# Mutating a nanobody against a divalent ion tolerance protein

Target, a divalent ion tolerance protein from Alphaproteobacteria: MSITTNFFLAYITTKNEEEALTLANFAVEKNLAACGNIFPKMKSVYKWNKKLQNDDETLLILKTNSSKYPLLKKLIKEKHSYEVPCILKIPIDDGNKEYLKWIDDSLI

Starting binder, a 116-residue nanobody (VHH): EVQLQASGGGLVQAGGSLRLSCAASRSISDFFRMGWYRQAPGKQRELVASIFQDGSTYYPDSVKGRFAISRDNAENTVYLQMNSLKPEDTAVYYCNTLTLDGRDFWGQGTQVTVSS

This is the structural model for those sequences.
Amino acid sequence: MSITTNFFLAYITTKNEEEALTLANFAVEKNLAACGNIFPKMKSVYKWNKKLQNDDETLLILKTNSSKYPLLKKLIKEKHSYEVPCILKIPIDDGNKEYLKWIDDSLI
Amino acid sequence: EVQLQASGGGLVQAGGSLRLSCAASRSISDFFRMGWYRQAPGKQRELVASIFQDGSTYYPDSVKGRFAISRDNAENTVYLQMNSLKPEDTAVYYCNTLTLDGRDFWGQGTQVTVSS
Repeated sequence: MSITTNFFLAYITTKNEEEALTLANFAVEKNLAACGNIFPKMKSVYKWNKKLQNDDETLLILKTNSSKYPLLKKLIKEKHSYEVPCILKIPIDDGNKEYLKWIDDSLI
Repeated sequence: EVQLQASGGGLVQAGGSLRLSCAASRSISDFFRMGWYRQAPGKQRELVASIFQDGSTYYPDSVKGRFAISRDNAENTVYLQMNSLKPEDTAVYYCNTLTLDGRDFWGQGTQVTVSS
């Protein structure tokens, strides 16, 4: 593992499971993420126009590295149905070294 | 530092065809994606065709079956074949490239006008 290589989770909310799967398949097929995890039932609580909202959404987690993340973020934003989608970068501080190597090898 | 030169626009009757060309100043095999977008007056720029580094293509439903994107890596050129043109295809067409490090480059537009 390179000293300059960092690993990330991309935290992405989508309107439904179908969108999450579409984005995950695209990201993996184009070598932008090593894998994706889809959590199809999530309640989102937030304020919009000063009113409390409760929505059903889907959580998508993509595993990627520092070399692919900028392009991954750009393309997920481009394909996302929301105008202002939640796309957050979460650094992976440590992990199983063989698994992290697999992430890197999958993204060549 | 990528320069893109789009050409091939013009006036055409509905049902007709045009072929747009986009020449790049460096090897197109190095780009993640090349594509064509269009912008009609008062509308947002929209994607009409993409070709990815792996050769796969994408078309929105509005043009699928009528438009075909292709490339010639030896000539560093991407083409858009537009068939069965409709008045709603009237727009300025722009070619675009997306590099592997996530930067966009855009060509100047070429006007396509489809008369009824």

The site is mostly helical. It combines the target's nonpolar Phe26, Leu32, Pro70, Leu71 and Leu75 with basic Lys30, Lys74 and Lys79, acidic Glu29 and Glu78, and polar Ser67. Numbering runs sequentially along each chain rather than following an antibody scheme.

All structures, and all verdicts on whether binding rises, falls or holds, are computed rather than measured. Every mutation lies in one of the nanobody's binding loops (CDR1, CDR2 or CDR3). Each design is built on and compared with the baseline, the best design so far.

## Design 1

How does the design with Phe52→Tyr, Tyr58→Asp and Thr99→Asp compare with the starting nanobody?

Result: It is predicted to bind much more tightly and becomes the baseline. In CDR2, Tyr58 has no lasting contact, whereas Asp58 forms a salt bridge with target Lys79. Tyr52 preserves the aromatic packing against target Phe26 and Lys30, and CDR3 position 99 still only grazes target Leu71. The new charge pair is a plausible contributor, but its effect is not isolated.

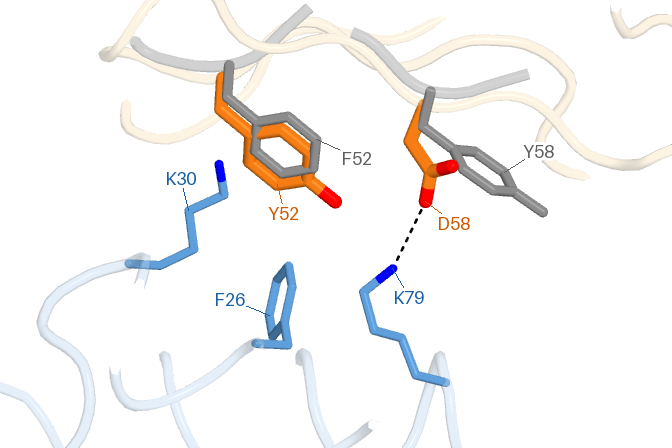
Phe52→Tyr and Tyr58→Asp, with old side chains in gray, new ones in orange, and target Phe26, Lys30 and Lys79 in blue. Only one of the repeated predictions is pictured each time, with dashes for its possible hydrogen bonds; the text goes by what most predictions agree on, which may be fewer bonds.

## Design 2

Does predicted binding rise after Leu100→Tyr and Gly102→Ala?

Result: Yes, it is predicted to rise, and both CDR3 mutations carry forward. Gly102 only brushes target Leu71 and Lys74, while Ala102 rests against target Pro70 and Leu71. Its methyl group may fill a small nonpolar gap or steady the loop. Position 100 stays at the fringe of target Ser67 and Leu71, though it could also contribute.

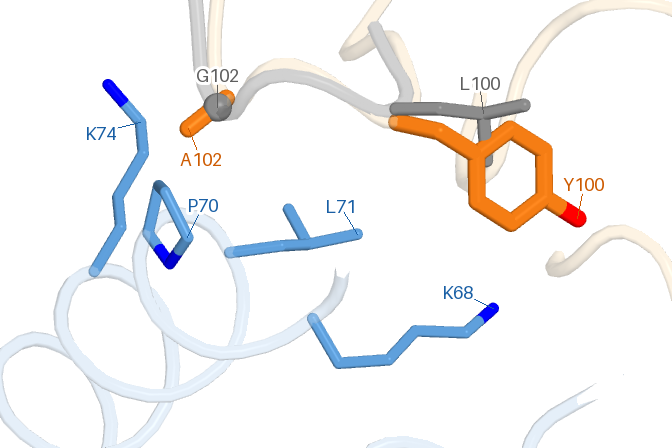
Gly102→Ala and Leu100→Tyr with target Lys68, Pro70, Leu71 and Lys74.

## Design 3

Can Phe32→Leu and Leu98→Arg be introduced without an expected loss of binding?

Result: No, predicted binding drops sharply, and no reliable complex emerges. In the baseline, Phe32 of CDR1 lies against target Lys30, Leu32, Leu71 and Leu75, and Leu98 of CDR3 against target Leu71, Lys74 and Leu75. Leucine at 32 probably covers less of this patch, while arginine would bring positive charge next to leucines and a lysine.

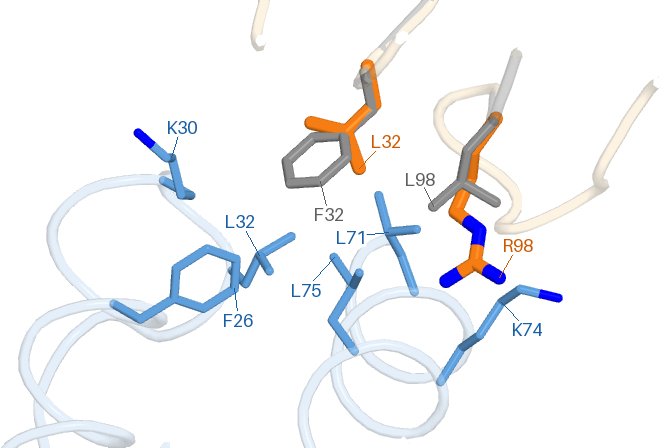
Phe32→Leu and Leu98→Arg laid onto the baseline pose, with target Leu32, Leu71, Lys74 and Leu75.

## Design 4

Is the combination of Phe32→Leu, Leu98→Tyr and Leu100's replacement changed again, Tyr100→Met, predicted to enhance affinity, reduce it or be neutral?

Result: Strongly affinity-reducing, by prediction. The nanobody cannot be placed with confidence, so its new contacts are unknown. Losing the Phe32 ring and crowding position 98 could both spoil the fit over target Leu71 and Leu75. Tyr100 has little contact to lose.

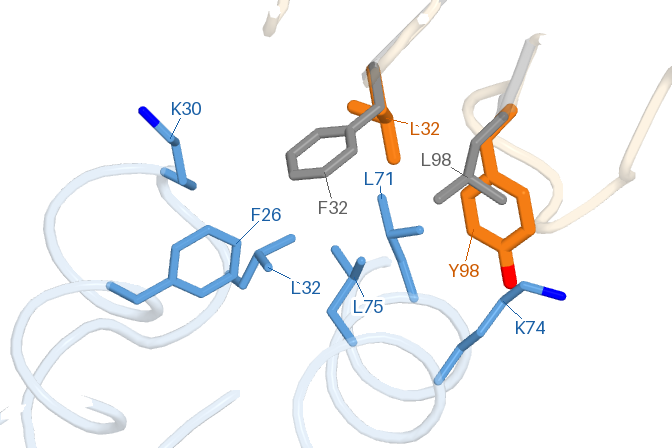
Leu98→Tyr and Phe32→Leu laid onto the baseline pose, with target Lys30, Leu32, Leu71 and Leu75.

## Design 5

True or false: with Arg33→Ala, Asp58→Phe and Leu98→Ile, is the nanobody modelled to bind less tightly than the baseline?

Result: True, modelled binding is weaker. Ala33 in CDR1 gives up the salt bridge to target Glu78, and Phe58 merely skims target Lys79 where aspartate pairs with it. Ile98 keeps target Lys74 but loses Leu71 and Leu75. Binder Tyr52 gains a hydrogen bond to target Lys79, apparently too little to compensate.

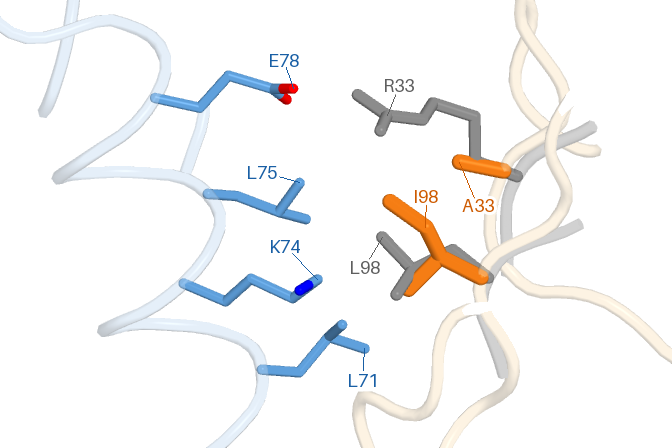
Leu98→Ile and Arg33→Ala with target Leu71, Lys74, Leu75 and Glu78.

## Design 6

How does the design with Arg33→Leu and Asp99→Glu compare with the baseline?

Result: It is predicted to bind far more weakly, and in a different pose. The salt bridge to target Glu78 disappears, and Leu33 meets target Pro70 instead. Position 99 remains marginal to target Leu71. The shift suggests that Arg33 helps orient the nanobody, although Glu99 may share responsibility.

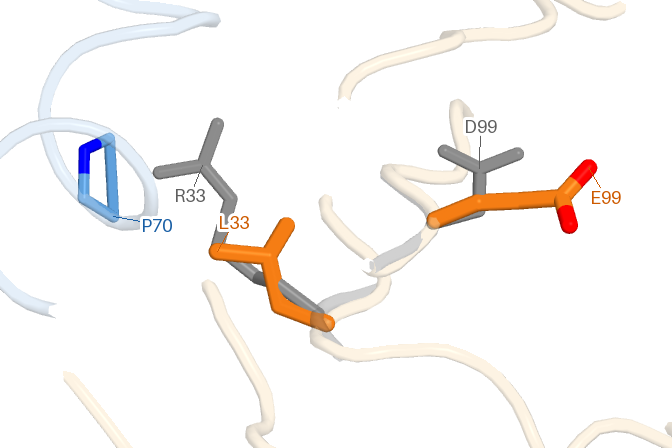
Arg33→Leu and Asp99→Glu with target Pro70, the baseline binder laid onto the new pose.

## Design 7

Does computed binding rise after Met34→Leu and Gln53→Ser?

Result: Yes, computed binding rises, and this design becomes the baseline. Neither position 34 in CDR1 nor position 53 in CDR2 holds a steady contact with the target, before or after. The contacts do not explain the gain; an indirect effect on loop shape is one possibility.

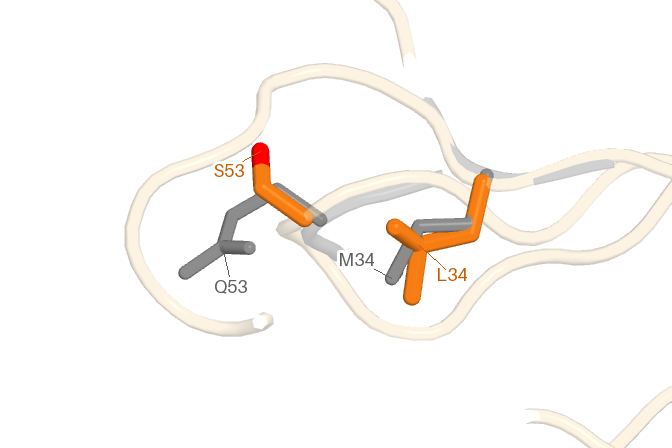
Met34→Leu and Gln53→Ser, with no target residue close enough to draw.

## Design 8

Can Tyr52→Pro and Asp99→Glu be made without sacrificing predicted binding?

Result: No, binding is expected to fall steeply, and the model finds no dependable pose. Proline removes the ring that lies against target Phe26 and Lys30, and its constrained backbone may distort CDR2. Glu99 again accompanies a loss, but its own part is unclear.

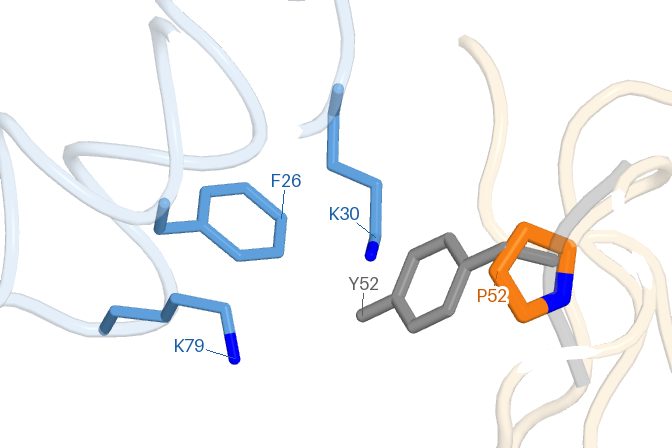
Tyr52→Pro laid onto the baseline pose, with target Phe26, Lys30 and Lys79.

## Design 9

Are Tyr52→Arg and Leu98→Pro together predicted to be affinity-enhancing, affinity-reducing or neutral?

Result: They greatly reduce predicted affinity, leaving no trustworthy pose. Arg52 would put positive charge near target Lys30. Pro98 would remove the leucine resting on target Leu71 and Lys74 and might bend CDR3. Either could account for the loss.

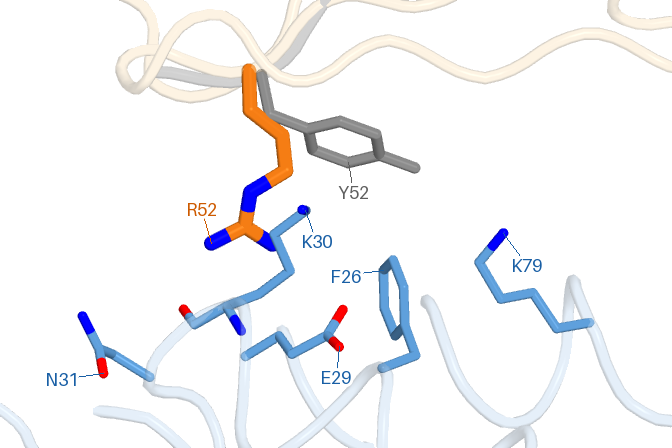
Tyr52→Arg laid onto the baseline pose, with target Phe26, Glu29, Lys30 and Lys79.

## Design 10

True or false: do Arg33→Ser, Tyr52→Pro and Ala102→Gly weaken predicted binding?

Result: True, predicted binding is much weaker, with no convincing arrangement of the complex. Serine cannot form the salt bridge to target Glu78, proline lacks a ring broad enough to replace tyrosine against target Phe26, and glycine lacks the methyl that meets target Pro70 and Leu71. Their separate costs are unknown.

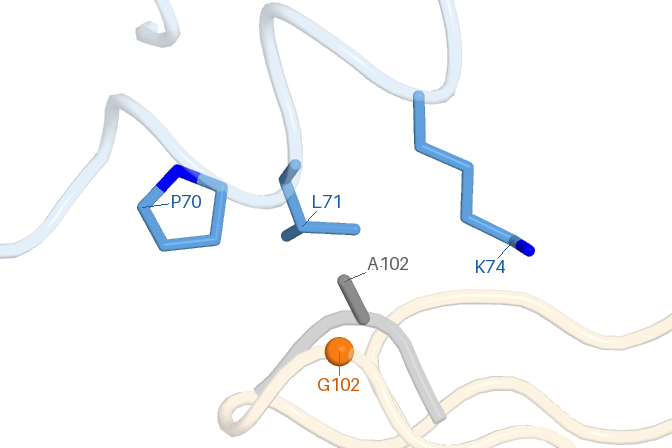
Ala102→Gly laid onto the baseline pose, with target Pro70, Leu71 and Lys74.

## Design 11

How does the design with Arg33→Phe and Tyr52→Glu compare with the baseline?

Result: It is modelled to bind far more weakly, and its placement is uncertain. Phe33 offers no charge to target Glu78, while Glu52 offers charge where a ring covers target Phe26 and Lys30. Both seem mismatched, even though glutamate could in principle pair with lysine.

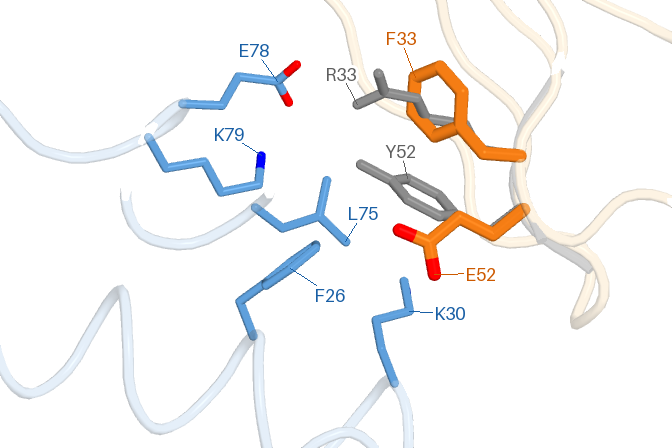
Tyr52→Glu and Arg33→Phe laid onto the baseline pose, with target Phe26, Lys30 and Glu78.

## Design 12

Does predicted binding rise after Phe32→Ser and Arg33→Asn?

Result: No, it is predicted to fall a long way, and no clear pose remains. Small, polar Ser32 is unlikely to cover the target's leucine patch, and Asn33 is shorter than arginine and lacks its charge for target Glu78. CDR1 probably loses both kinds of grip.

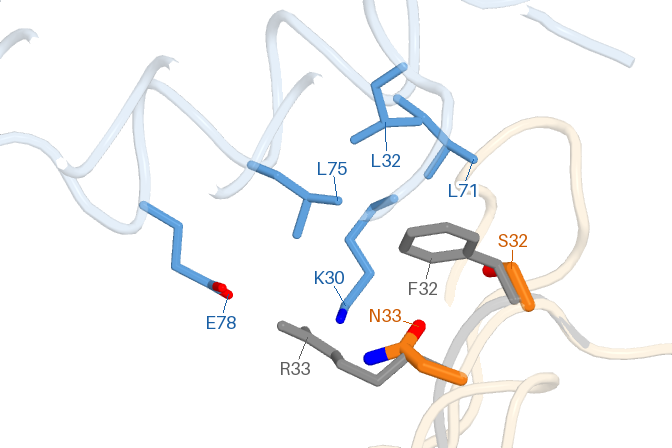
Phe32→Ser and Arg33→Asn laid onto the baseline pose, with target Leu32, Leu71, Leu75 and Glu78.

## Design 13

Can Asp54→Arg and Asp99→Glu be adopted without a predicted cost in binding?

Result: No, the predicted cost is large, and the complex cannot be modelled reliably. Asp54 in CDR2 nestles against target Lys30 and forms a salt bridge with it, so arginine likely turns attraction into repulsion. Glu99 is again present and cannot be assumed harmless.

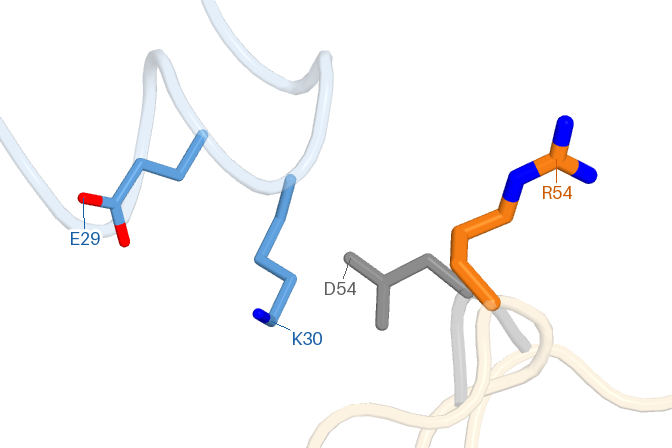
Asp54→Arg laid onto the baseline pose, with target Glu29 and Lys30.

## Design 14

Should Tyr52→Phe with Ser56→Asp be classed as enhancing, reducing or preserving predicted affinity?

Result: It strongly reduces predicted affinity, and the pose changes. Ser56 in CDR2 hydrogen-bonds to target Lys30, but Asp56 finds no stable partner. Phe52 leaves target Phe26 and Lys30 for Pro70. Another acid between binder Asp54 and Asp58 may crowd negative charge, though the lost tyrosine hydroxyl could also matter.

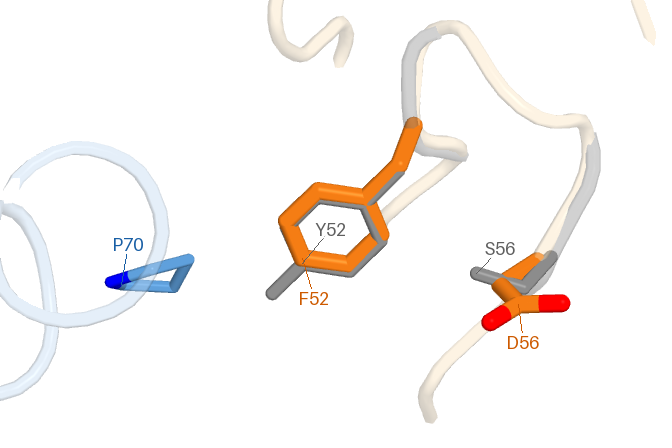
Tyr52→Phe and Ser56→Asp with target Pro70, the baseline binder laid onto the new pose.

## Design 15

True or false: is computed binding weaker with Tyr52→Trp and Asp58→Trp?

Result: True, it is computed to be weaker. Trp52 keeps target Phe26 and Lys30 and also reaches Leu75. However, Trp58 forfeits the salt bridge to target Lys79, and binder Phe32 loses its packing against target Lys30. The extra reach apparently fails to repay those losses.

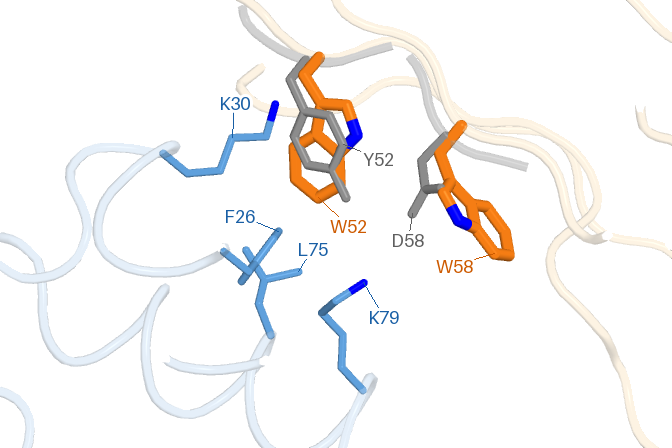
Tyr52→Trp and Asp58→Trp with target Phe26, Lys30, Leu75 and Lys79.

## Design 16

How does the design with Leu98→Ile and Ala102→Met compare with the baseline?

Result: It is predicted to bind much more weakly, without a well-defined pose. The baseline residues together cover target Pro70, Leu71 and Lys74. Both replacements remain nonpolar, which points to shape: isoleucine branches closer to the backbone, and methionine may overfill the space alanine occupies.

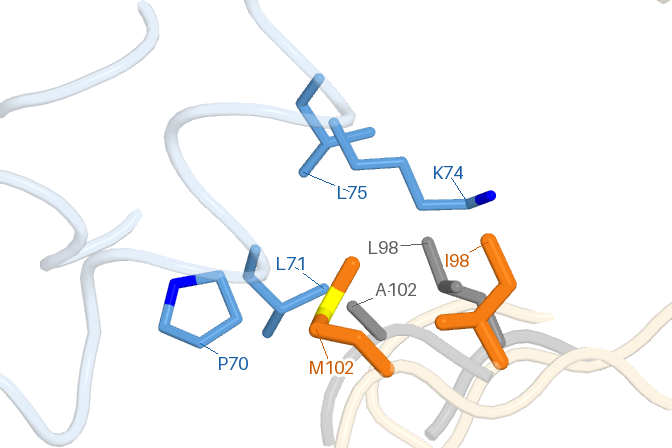
Ala102→Met and Leu98→Ile laid onto the baseline pose, with target Pro70, Leu71, Lys74 and Leu75.

## Design 17

Does modelled binding rise after Arg33→Phe and Tyr52→Asp?

Result: No, modelled binding falls sharply, and no credible pose is found. As in design 11, the mutations remove the partner of target Glu78 and the ring against target Phe26 and Lys30. A shorter acid at 52 does not rescue the combination.

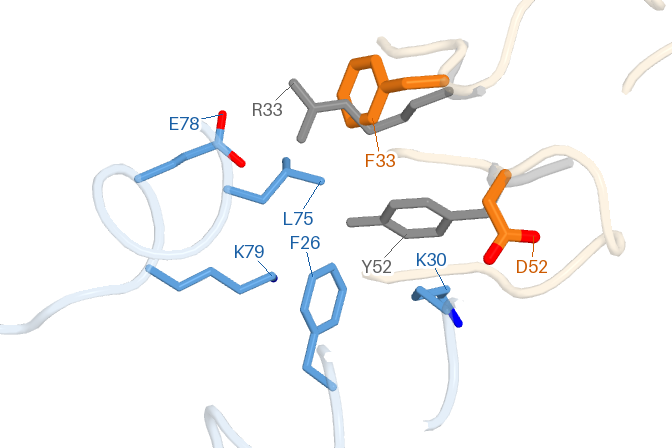
Arg33→Phe and Tyr52→Asp laid onto the baseline pose, with target Phe26, Lys30 and Glu78.

## Design 18

Can Leu34→Met and Tyr52→Phe be made without losing predicted binding?

Result: No, binding is expected to drop. Both restore starting residues. Position 34 still has no lasting target contact, and Phe52 still lies against target Phe26 and Lys30, so the contacts leave the loss unexplained. That retained packing hints that Asp56 contributes to the shifted pose of design 14.

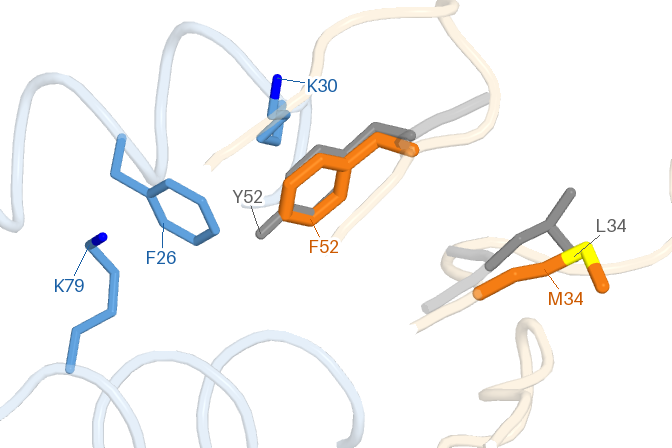
Tyr52→Phe and Leu34→Met with target Phe26, Lys30 and Lys79.

## The best design

Design 7 is the best overall: EVQLQASGGGLVQAGGSLRLSCAASRSISDFFRLGWYRQAPGKQRELVASIYSDGSTDYPDSVKGRFAISRDNAENTVYLQMNSLKPEDTAVYYCNTLDYDARDFWGQGTQVTVSS

It carries Met34→Leu, Phe52→Tyr, Gln53→Ser, Tyr58→Asp, Thr99→Asp, Leu100→Tyr and Gly102→Ala. It is predicted to bind far better than the starting nanobody, with moderate confidence in the modelled interface.

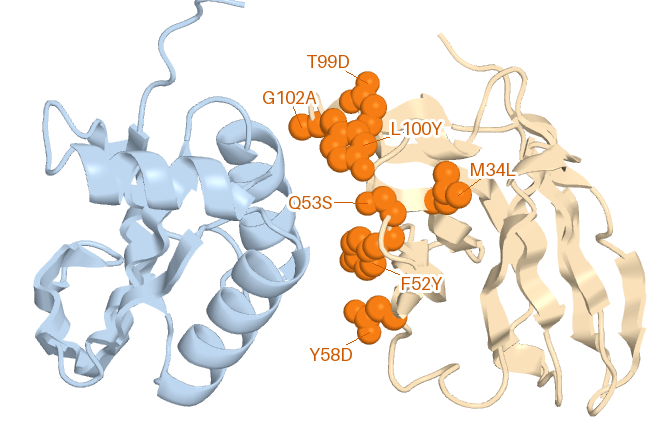
The final complex, with the target pale blue, the binder pale orange and side chains that differ from the start as orange spheres.

## What this target wants from a binder

The predictions favor closely fitted packing: binder Phe32 over target Leu32, Leu71 and Leu75; an aromatic ring at 52, tyrosine in the best design, against target Phe26 and Lys30; Leu98 against target Leu71 and Lys74; and small Ala102 beside target Pro70.

Around that packing, they favor complementary charges. Binder Arg33 pairs with target Glu78, while binder Asp54, Asp58 and Asp104 pair with target Lys30, Lys79 and Lys74, respectively, although Asp104 is never varied. Neutral Ser56 adds a hydrogen bond to target Lys30.

The predictions disfavor designs that shrink binder Phe32, replace Arg33 or Leu98, put proline or charge at 52, reverse the charge at 54, add an acid at 56, lengthen Asp99 to glutamate, or add bulk at 58 or 102. Because every design changes several residues together, these preferences are inferences from combinations.